The starting design is a nanobody of 123 residues, set against a MaoC-like domain-containing protein from Alphaproteobacteria.

Target sequence: MQYSKMFFEDFKIGLVLKTESKKITKKEIISFAKNYDPQDFHIDEKKAKNGPFGTLVSSGFMTLGVSFTQFFETGVVKDTSMGAWGIDELRWTYPVYPDDELKSEVKVLEKKLSSKNPNKGTVRTLNTVTNQNNKVVMTWIANFLIKTKN

Starting nanobody: QVQLVESGGGLAKPGGSLRLSCVATGTILGIYSMGWYRQAPGKDRELVAEIFNTGLIIYADSVKGRFTISRDDAKNAVYLQMSDLKSEDTAVYYCNIMAWIRDGPGPALQKYWGQGTRVTVSS

A model of the two together, with the target as the first chain:
Amino acid sequence: MQYSKMFFEDFKIGLVLKTESKKITKKEIISFAKNYDPQDFHIDEKKAKNGPFGTLVSSGFMTLGVSFTQFFETGVVKDTSMGAWGIDELRWTYPVYPDDELKSEVKVLEKKLSSKNPNKGTVRTLNTVTNQNNKVVMTWIANFLIKTKN
Amino acid sequence: QVQLVESGGGLAKPGGSLRLSCVATGTILGIYSMGWYRQAPGKDRELVAEIFNTGLIIYADSVKGRFTISRDDAKNAVYLQMSDLKSEDTAVYYCNIMAWIRDGPGPALQKYWGQGTRVTVSS
């Protein structure tokens, strides 16, 4: 799916953006977890078998990074993003396993111009991440700061 | 399995009203959101309205003030009251629900779509 760059005004409430799919490899799961979430069930397959998930699973924080990367790679906020002030209601709703294929849908919930700076505004998006079996693995609400057209 | 049964579509004149209904059947542990999308000939499917378990309601700009979404949690139902209908509202309307279901080791969140109900607004 190819999209053009979007300014604050281009994000209509109810707009849904769809991302490309990404395969999650065992190597990526272990590599990320060693640096950022070094729990045994994210690093060690043998220990993970006796862990709470019964197998190796991805860190939820890795899934968040993947979902943001998928959104960014649509190109819609390249050169218009001014960062974000927070994430609301992050939920990890199903495990992510090695070789899962993840994709995101980004839905515009609300938007509001900055009261102090009319050159930017907040766009609130619901980000829904699904696997190859159409199960939702994560939802999160982003509060992106986006440039206005001037 | 969860299935969505839509009803209430049909033919209306400009300025008229229709009420769409969608009832989810099957074993549902909880509903995250319920909403309506539409697809006109030659156009992409677009959101019309959605209501979330938090109470947030969103409407597309093109229907705001004319359409009202509501839900009945006891019946697992969502409704779209469509008023002041215009020719540009002609489309197939699809119910969409994101719901918690029992799937394997525990609850899972999943999206479901209805088959669609046609709304035609013409003189």
């Amino acid at each position: 799916m190819q999209y053009s760059k979007m300014f604050f005004e281009d994000f209509k409430i109810g707009l849904v953006l769809k991302t490309e799919s990404k395969k999650i490899t065992k190597k990526e799961i272990i590599s990320f977890a060693k640096n950022y979430d070094p729990q045994d069930f994210h690093i060690d397959e043998k220990k993970a078998k006796n862990g709470p998930f019964g197998t190796l699973v991805s860190s939820g924080f890795m899934t968040l990074g993947v979902s943001f990367t998928q959104f960014f790679e649509t190109g819609v906020v390249k050169d218009t993003s001014m960062g974000a002030w927070g994430i609301d209601e992050l939920r990890w709703t199903y495990p992510v396993y090695p070789d899962d294929e993840l994709k995101s849908e980004v839905k515009v919930l609300e938007k509001k111009l900055s009261s102090k700076n009319p050159n930017k505004g907040t766009v609130r998006t619901l980000n829904t991440v699904t696997n190859q079996n159409n199960k939702v693995v994560m939802t999160w609400i982003a509060n992106f700061l986006i440039k206005t057209k001037n | 399995q969860v299935q969505l049964v839509e009803s209430g579509g049909g033919l209306a004149k400009p300025g008229g009203s229709l009420r769409l209904s969608c009832v989810a059947t099957g074993t549902i542990l909880g509903i995250y959101s319920m909403g309506w999308y539409r697809q006109a000939p030659g156009k992409d499917r677009e959101l019309v309205a959605e209501i979330f378990n938090t109470g947030l309601i969103i409407y597309a700009d093109s229907v705001k003030g004319r359409f009202t979404i509501s839900r009945d949690d006891a019946k697992n139902a969502v409704y779209l009251q469509m008023s002041d209908l215009k020719s540009e509202d002609t489309a197939v309307y699809y119910c969409n629900i994101m719901a918690w279901i029992r799937d394997g080791p525990g609850p899972a969140l999943q999206k479901y779509w209805g088959q669609g109900t046609r709304v035609t607004v013409s003189s």

Residues are numbered sequentially along each chain, without an antibody numbering scheme. Every structure here is computed, and so is every effect on binding; nothing has been measured.

The nanobody sits across a set of target strands and the loops beside them. From its framework, Y37 hydrogen-bonds to target K107 and L47 rests on target G14. In CDR2, E50 forms a salt bridge with target K107, while F52, L56 and I58 gather around target L109, with I58 also reaching target I13. In CDR3, W100 lies against target T93 and A108 against target Y94, and D103 and K111 pair with the opposite charges of target K135 and E105. The binder has an L109 of its own, which touches target T93 and V136 and makes a backbone-to-backbone hydrogen bond with V136. All swaps are in the binder, and each mutant is built from, and compared with, the best design so far.

For F52→A with L109→G, predicted binding to the target is far lower. The mutant cannot be placed reliably, so there are no new contacts to read. Alanine lacks the ring that covered target L109, and glycine leaves no side chain for target T93 and V136. Lost nonpolar contact is a likely cause, though the two swaps cannot be separated.

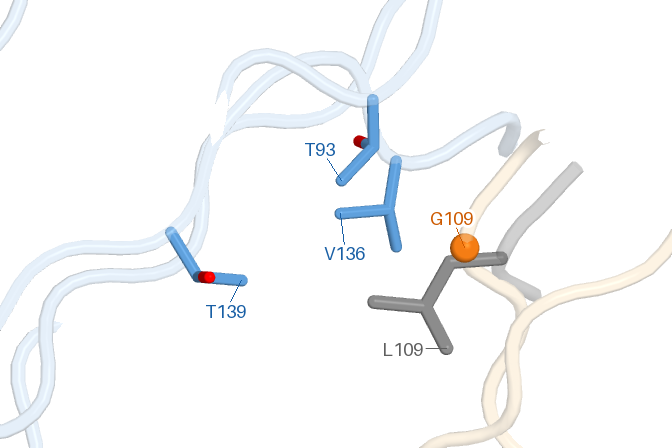
Binder L109→G near target T93, V136 and T139, with the old side chain gray, the new residue orange and the target's residues blue. Only one of the repeated predictions is pictured each time, with dashes for its possible hydrogen bonds; only those that persist from model to model count as bonds in the text.

Swapped into the best design so far, L56→D and D103→G are predicted to impair binding severely. Again the placement is uncertain. Aspartate would put a negative charge beside the greasy target L109 and near the acidic target E110, while glycine cannot keep the salt bridge to target K135. Either could be costly.

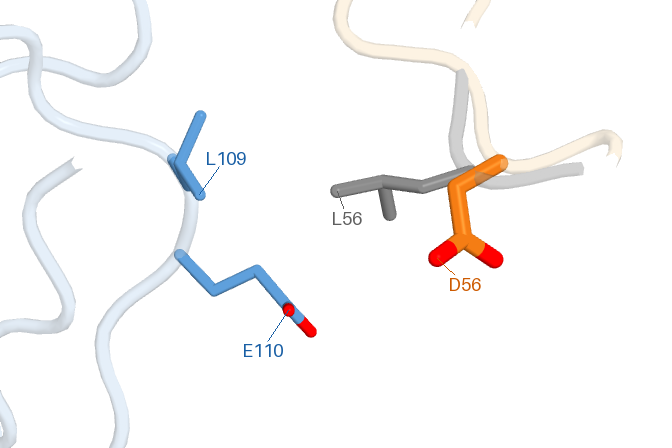
Binder L56→D, laid onto the earlier design's pose, with target L109 and E110.

As far as modelled binding goes, I58→Y with L109→Y is strongly detrimental. No dependable complex emerges. Both aliphatic side chains lay against the target, I58 at I13 and L109, and the binder's L109 at T93 and V136. Tyrosine is longer, flatter and polar at its tip, and may fit poorly in one or both places.

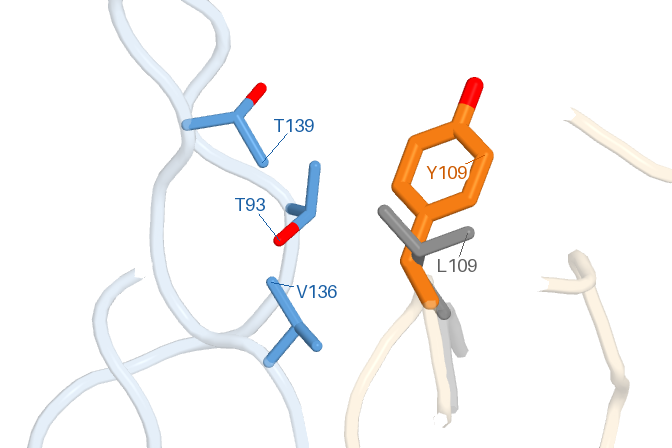
Binder L109→Y, overlaid on the earlier design's pose, with target T93, V136 and T139.

For L56→M with P107→G, computed binding is lower. Methionine still meets target L109, as leucine did, while glycine loses proline's glancing contact with target T93. So small a change in contacts explains little. Both new residues are more flexible than the old ones, which may make the bound shape harder to hold.

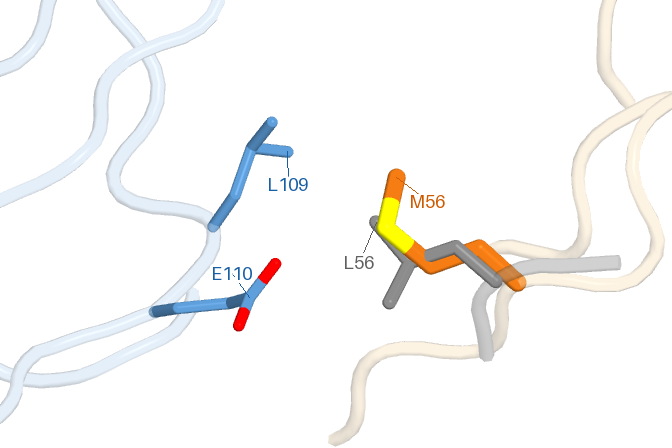
Binder L56→M beside target L109 and E110.

Introduced together, L56→F and A99→V boost predicted binding. Phenylalanine keeps the contact with target L109 and extends it to target E110. Position 99 has no lasting contact with the target as either alanine or valine. Elsewhere, binder M98 now meets target T128, and binder A108 meets target K135. The broader ring is an appealing explanation, but valine could also help by shaping CDR3. Both swaps are carried forward.

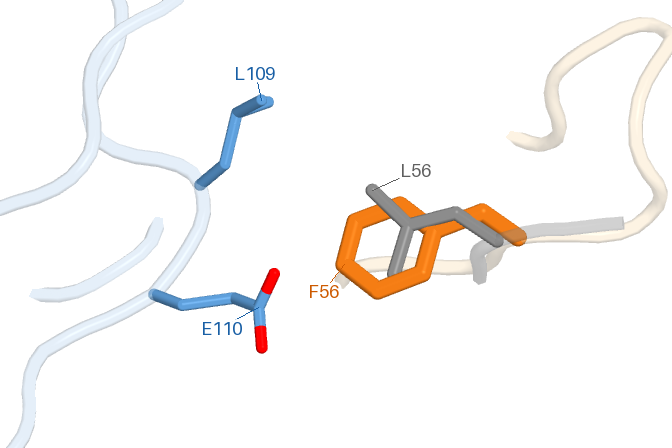
Binder L56→F beside target L109 and E110.

In terms of expected binding, F52→M with L109→P is highly detrimental. The prediction settles on no trustworthy arrangement. In the best design so far, F52 spans target L109 and L126, and methionine would replace that flat ring with a flexible chain. Proline has no backbone NH and restricts the main chain, so it may disturb the backbone pairing with target V136.

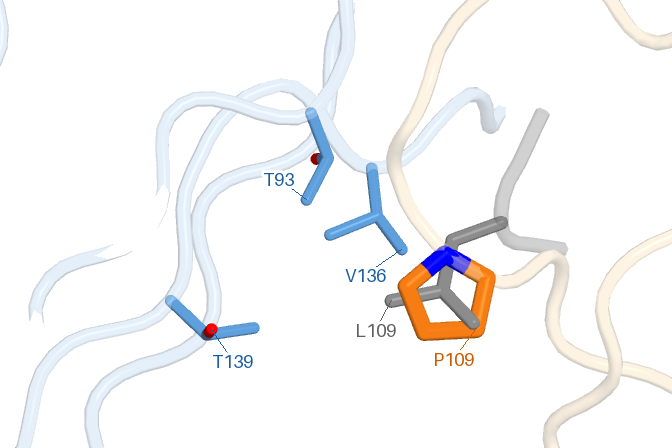
Binder L109→P, placed in the earlier design's pose, with target T93, V136 and T139.

For I58→E with D103→M, modelled binding is much lower. Without a reliable complex, we can reason only from the old contacts. Binder I58 nestles among target I13, K107 and L109, and burying a carboxylate there may cost more than the nearby lysine repays. Methionine at 103, meanwhile, cannot form aspartate's salt bridge with target K135.

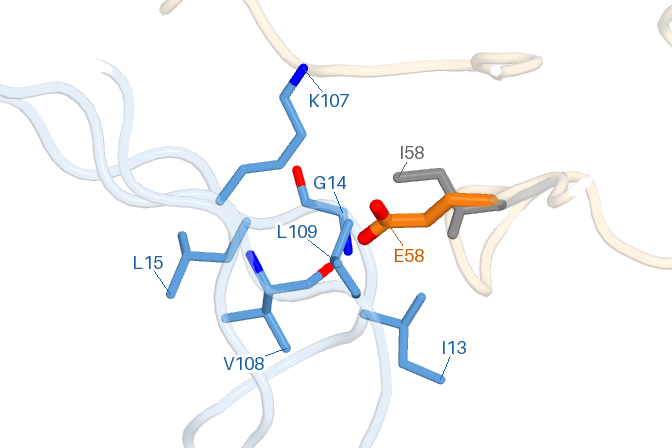
Binder I58→E, laid onto the earlier design's pose, with target I13, G14, L15, K107, V108 and L109.

Put into the best design so far, Y59→P and L109→T sharply impair predicted binding. Where this mutant sits is unresolved. Binder Y59 only grazes target I13, but a proline could distort the strand that carries I58. Threonine at 109 is shorter and more polar than leucine and may cover target T93 and V136 less well.

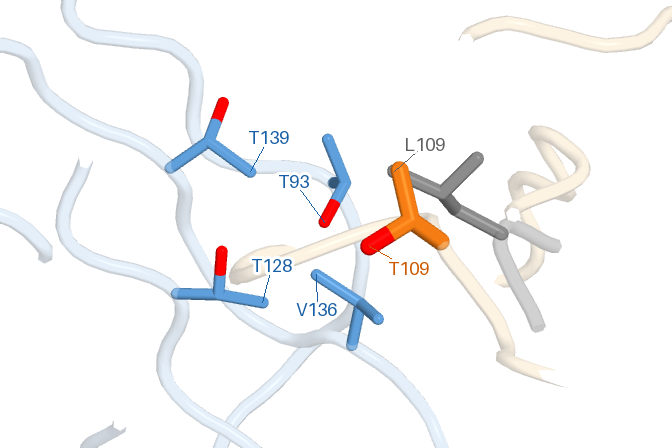
Binder L109→T, overlaid on the earlier design's pose, with target T93, T128, V136 and T139.

As far as computed binding goes, Y32→W with E50→V is very detrimental. This mutant also lacks a credible placement. Binder Y32, in CDR1, only brushes target L126 and T139, and tryptophan would add bulk there. Valine at 50 removes the salt bridge with target K107, which could leave that lysine partly buried without a countercharge.

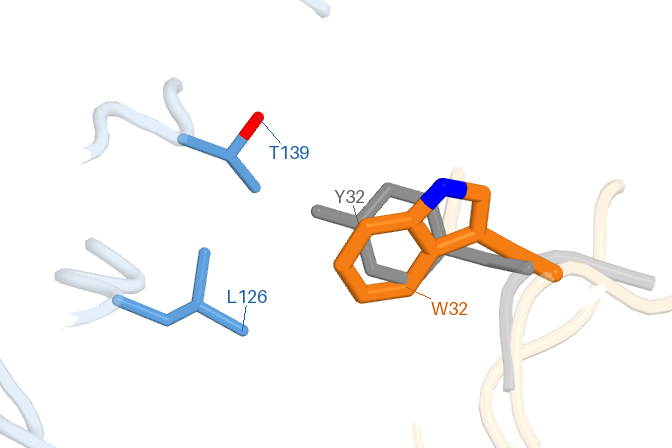
Binder Y32→W, placed in the earlier design's pose, with target L126 and T139.

For F52→Y with I58→L, predicted binding is lower. Tyrosine gains a hydrogen bond to target K107 and still touches target L126, but it loses target L109. Leucine keeps target K107 and L109 but lets go of I13. A new hydrogen bond evidently does not guarantee improvement, and here it seems not to make up for the lost nonpolar contacts.

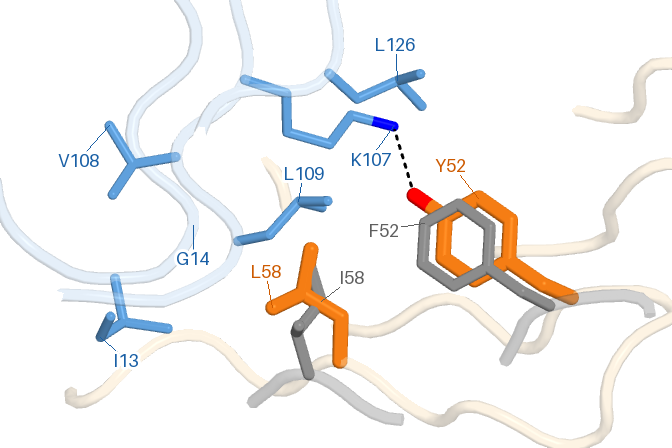
Binder I58→L and F52→Y among target I13, G14, K107, V108, L109 and L126.

Swapped in together, W100→H and P107→Y impair modelled binding. Tryptophan leaned on target T93 and proline skimmed it, whereas neither new residue holds a contact with the target. Binder M98 also parts from target T128. The smaller, more polar histidine probably cannot cover the surface that tryptophan did, although the tyrosine may share the blame.

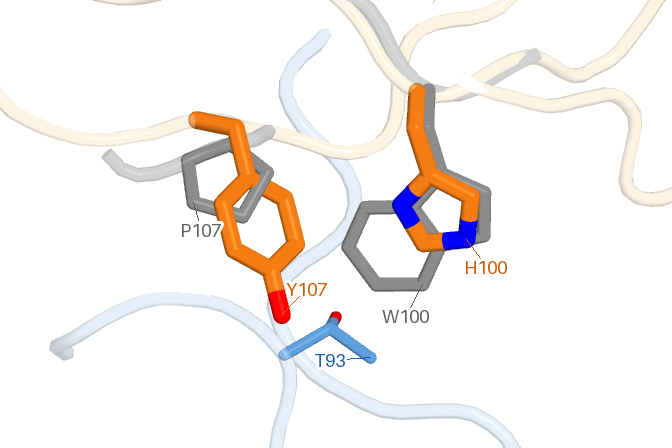
Binder W100→H and P107→Y near target T93.

Where expected binding is concerned, I101→V with G106→M is beneficial. Position 101 stays clear of the target before and after. Methionine, however, reaches target Y94 and P95, which glycine did not engage, and both of those rings offer good surfaces for a long nonpolar chain. The hydrogen bond to target N134 also changes hands: binder Q110 loses its bond and binder K111 gains one involving the backbone. The added reach plausibly helps, though it is not tested alone. Both swaps are kept.

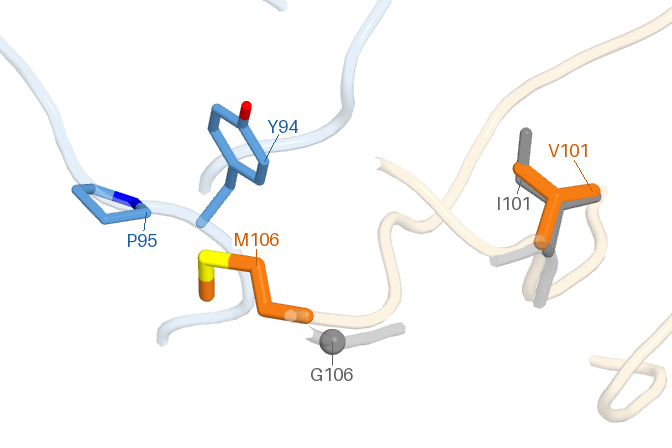
Binder G106→M and I101→V, with target Y94 and P95.

For M106→R with P107→R, computed binding is higher. Arginine at 106 stays against target P95 but gives up Y94, and arginine at 107 brushes target T93 and Y94 just as lightly as proline did. Neither forms a salt bridge, and the contacts do not explain the gain. One possibility is that arginine suits a partly exposed edge, its stem touching the target while its charge stays in water. This mutant becomes the best design so far.

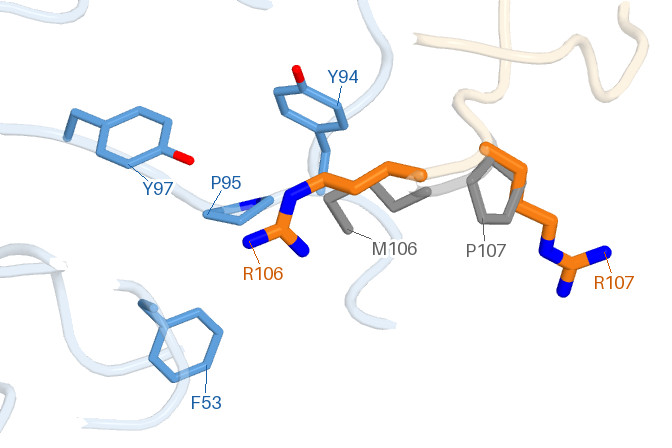
Binder M106→R and P107→R near target F53, Y94, P95 and Y97.

Made in the best design so far, F56→K and D103→I greatly impair predicted binding. Lysine forms a salt bridge with target E110 but abandons target L109. Aspartate at 103 had a salt bridge with target K135 and by now also lay against and hydrogen-bonded to target Y94; isoleucine merely touches K135. Binder A108 and Q110 lose hold of target K135, and binder K111 loses its bond to N134. The new charge pair appears to be poor compensation for losses at both sites.

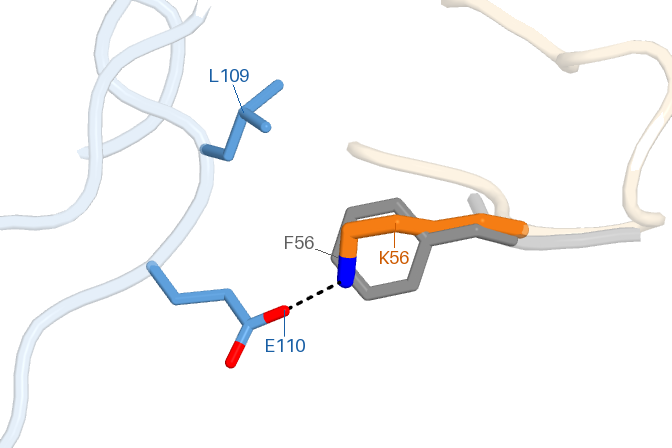
Binder F56→K beside target L109 and E110.

As far as modelled binding goes, F52→W with M98→T is strongly detrimental. Tryptophan keeps target L109 and L126 and adds K107, while the shorter threonine no longer reaches target T128. Binder Q110 leaves target K135 and hydrogen-bonds to the backbone of N134, and binder K111 loses its bond to that residue. The larger ring may shift the fit, or the loss at 98 may unsettle CDR3.

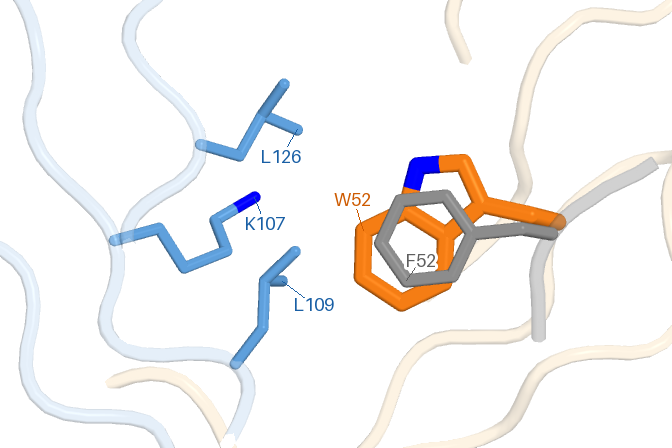
Binder F52→W among target K107, L109 and L126.

For Y32→L with F56→W, expected binding is far lower. The complex cannot be modelled with confidence. Leucine replaces a ring that made only light contact with target L126 and T139, and tryptophan enlarges the one lying across target L109 and E110. The cause is uncertain: tryptophan may be too bulky, or Y32 may matter more than its contacts suggest.

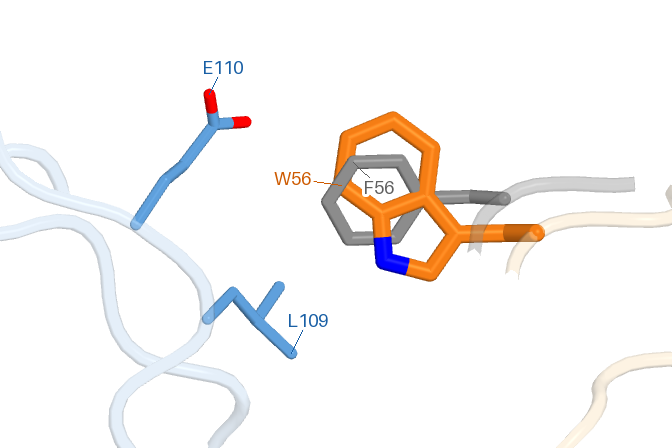
Binder F56→W beside target L109 and E110.

The best design overall carries L56→F, A99→V, I101→V, G106→R (by way of methionine) and P107→R. Its predicted binding is far better than the starting design's, and its interface is modelled with confidence.

Final nanobody: QVQLVESGGGLAKPGGSLRLSCVATGTILGIYSMGWYRQAPGKDRELVAEIFNTGFIIYADSVKGRFTISRDDAKNAVYLQMSDLKSEDTAVYYCNIMVWVRDGPRRALQKYWGQGTRVTVSS

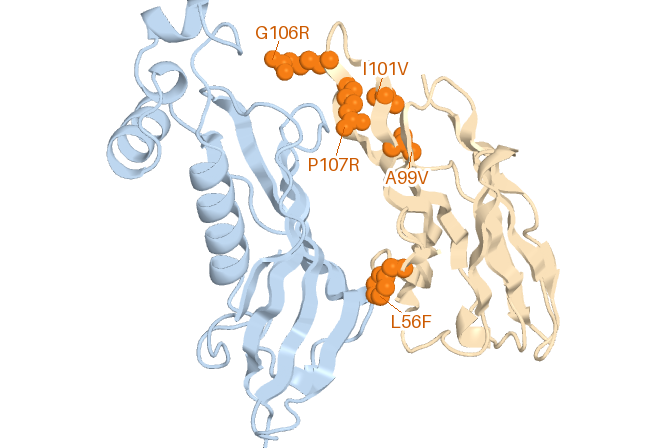
The whole final complex, with the target pale blue, the binder pale orange and the side chains that differ from the start as orange spheres.

What, then, does this target want? Since the swaps came in pairs, preferences at single positions remain inferences. The predictions favor a well-fitted nonpolar cluster around target L109: phenylalanine at binder 52 and 56, and isoleucine at 58. Beside it, binder E50 and Y37 give target K107 a countercharge and a hydrogen bond, with binder L47 resting against target G14 and K107.

In CDR3, the predictions favor M98 against target T128, the large ring of W100 against target T93, and leucine at 109 with its backbone paired to target V136. They favor an acidic D103 for target K135 and Y94, and the best design retains a basic K111 for target E105. A long side chain at binder 106 can reach target P95, and arginines at 106 and 107 do best together among the combinations tried.

The predictions argue against charge or tryptophan in the CDR2 cluster, against shrinking binder 98 or 100, and against removing the acids at binder 50 and 103. Every mutant that replaces binder L109 or Y32 also fares much worse. Above all, they discourage trading an established nonpolar contact for a new hydrogen bond or salt bridge.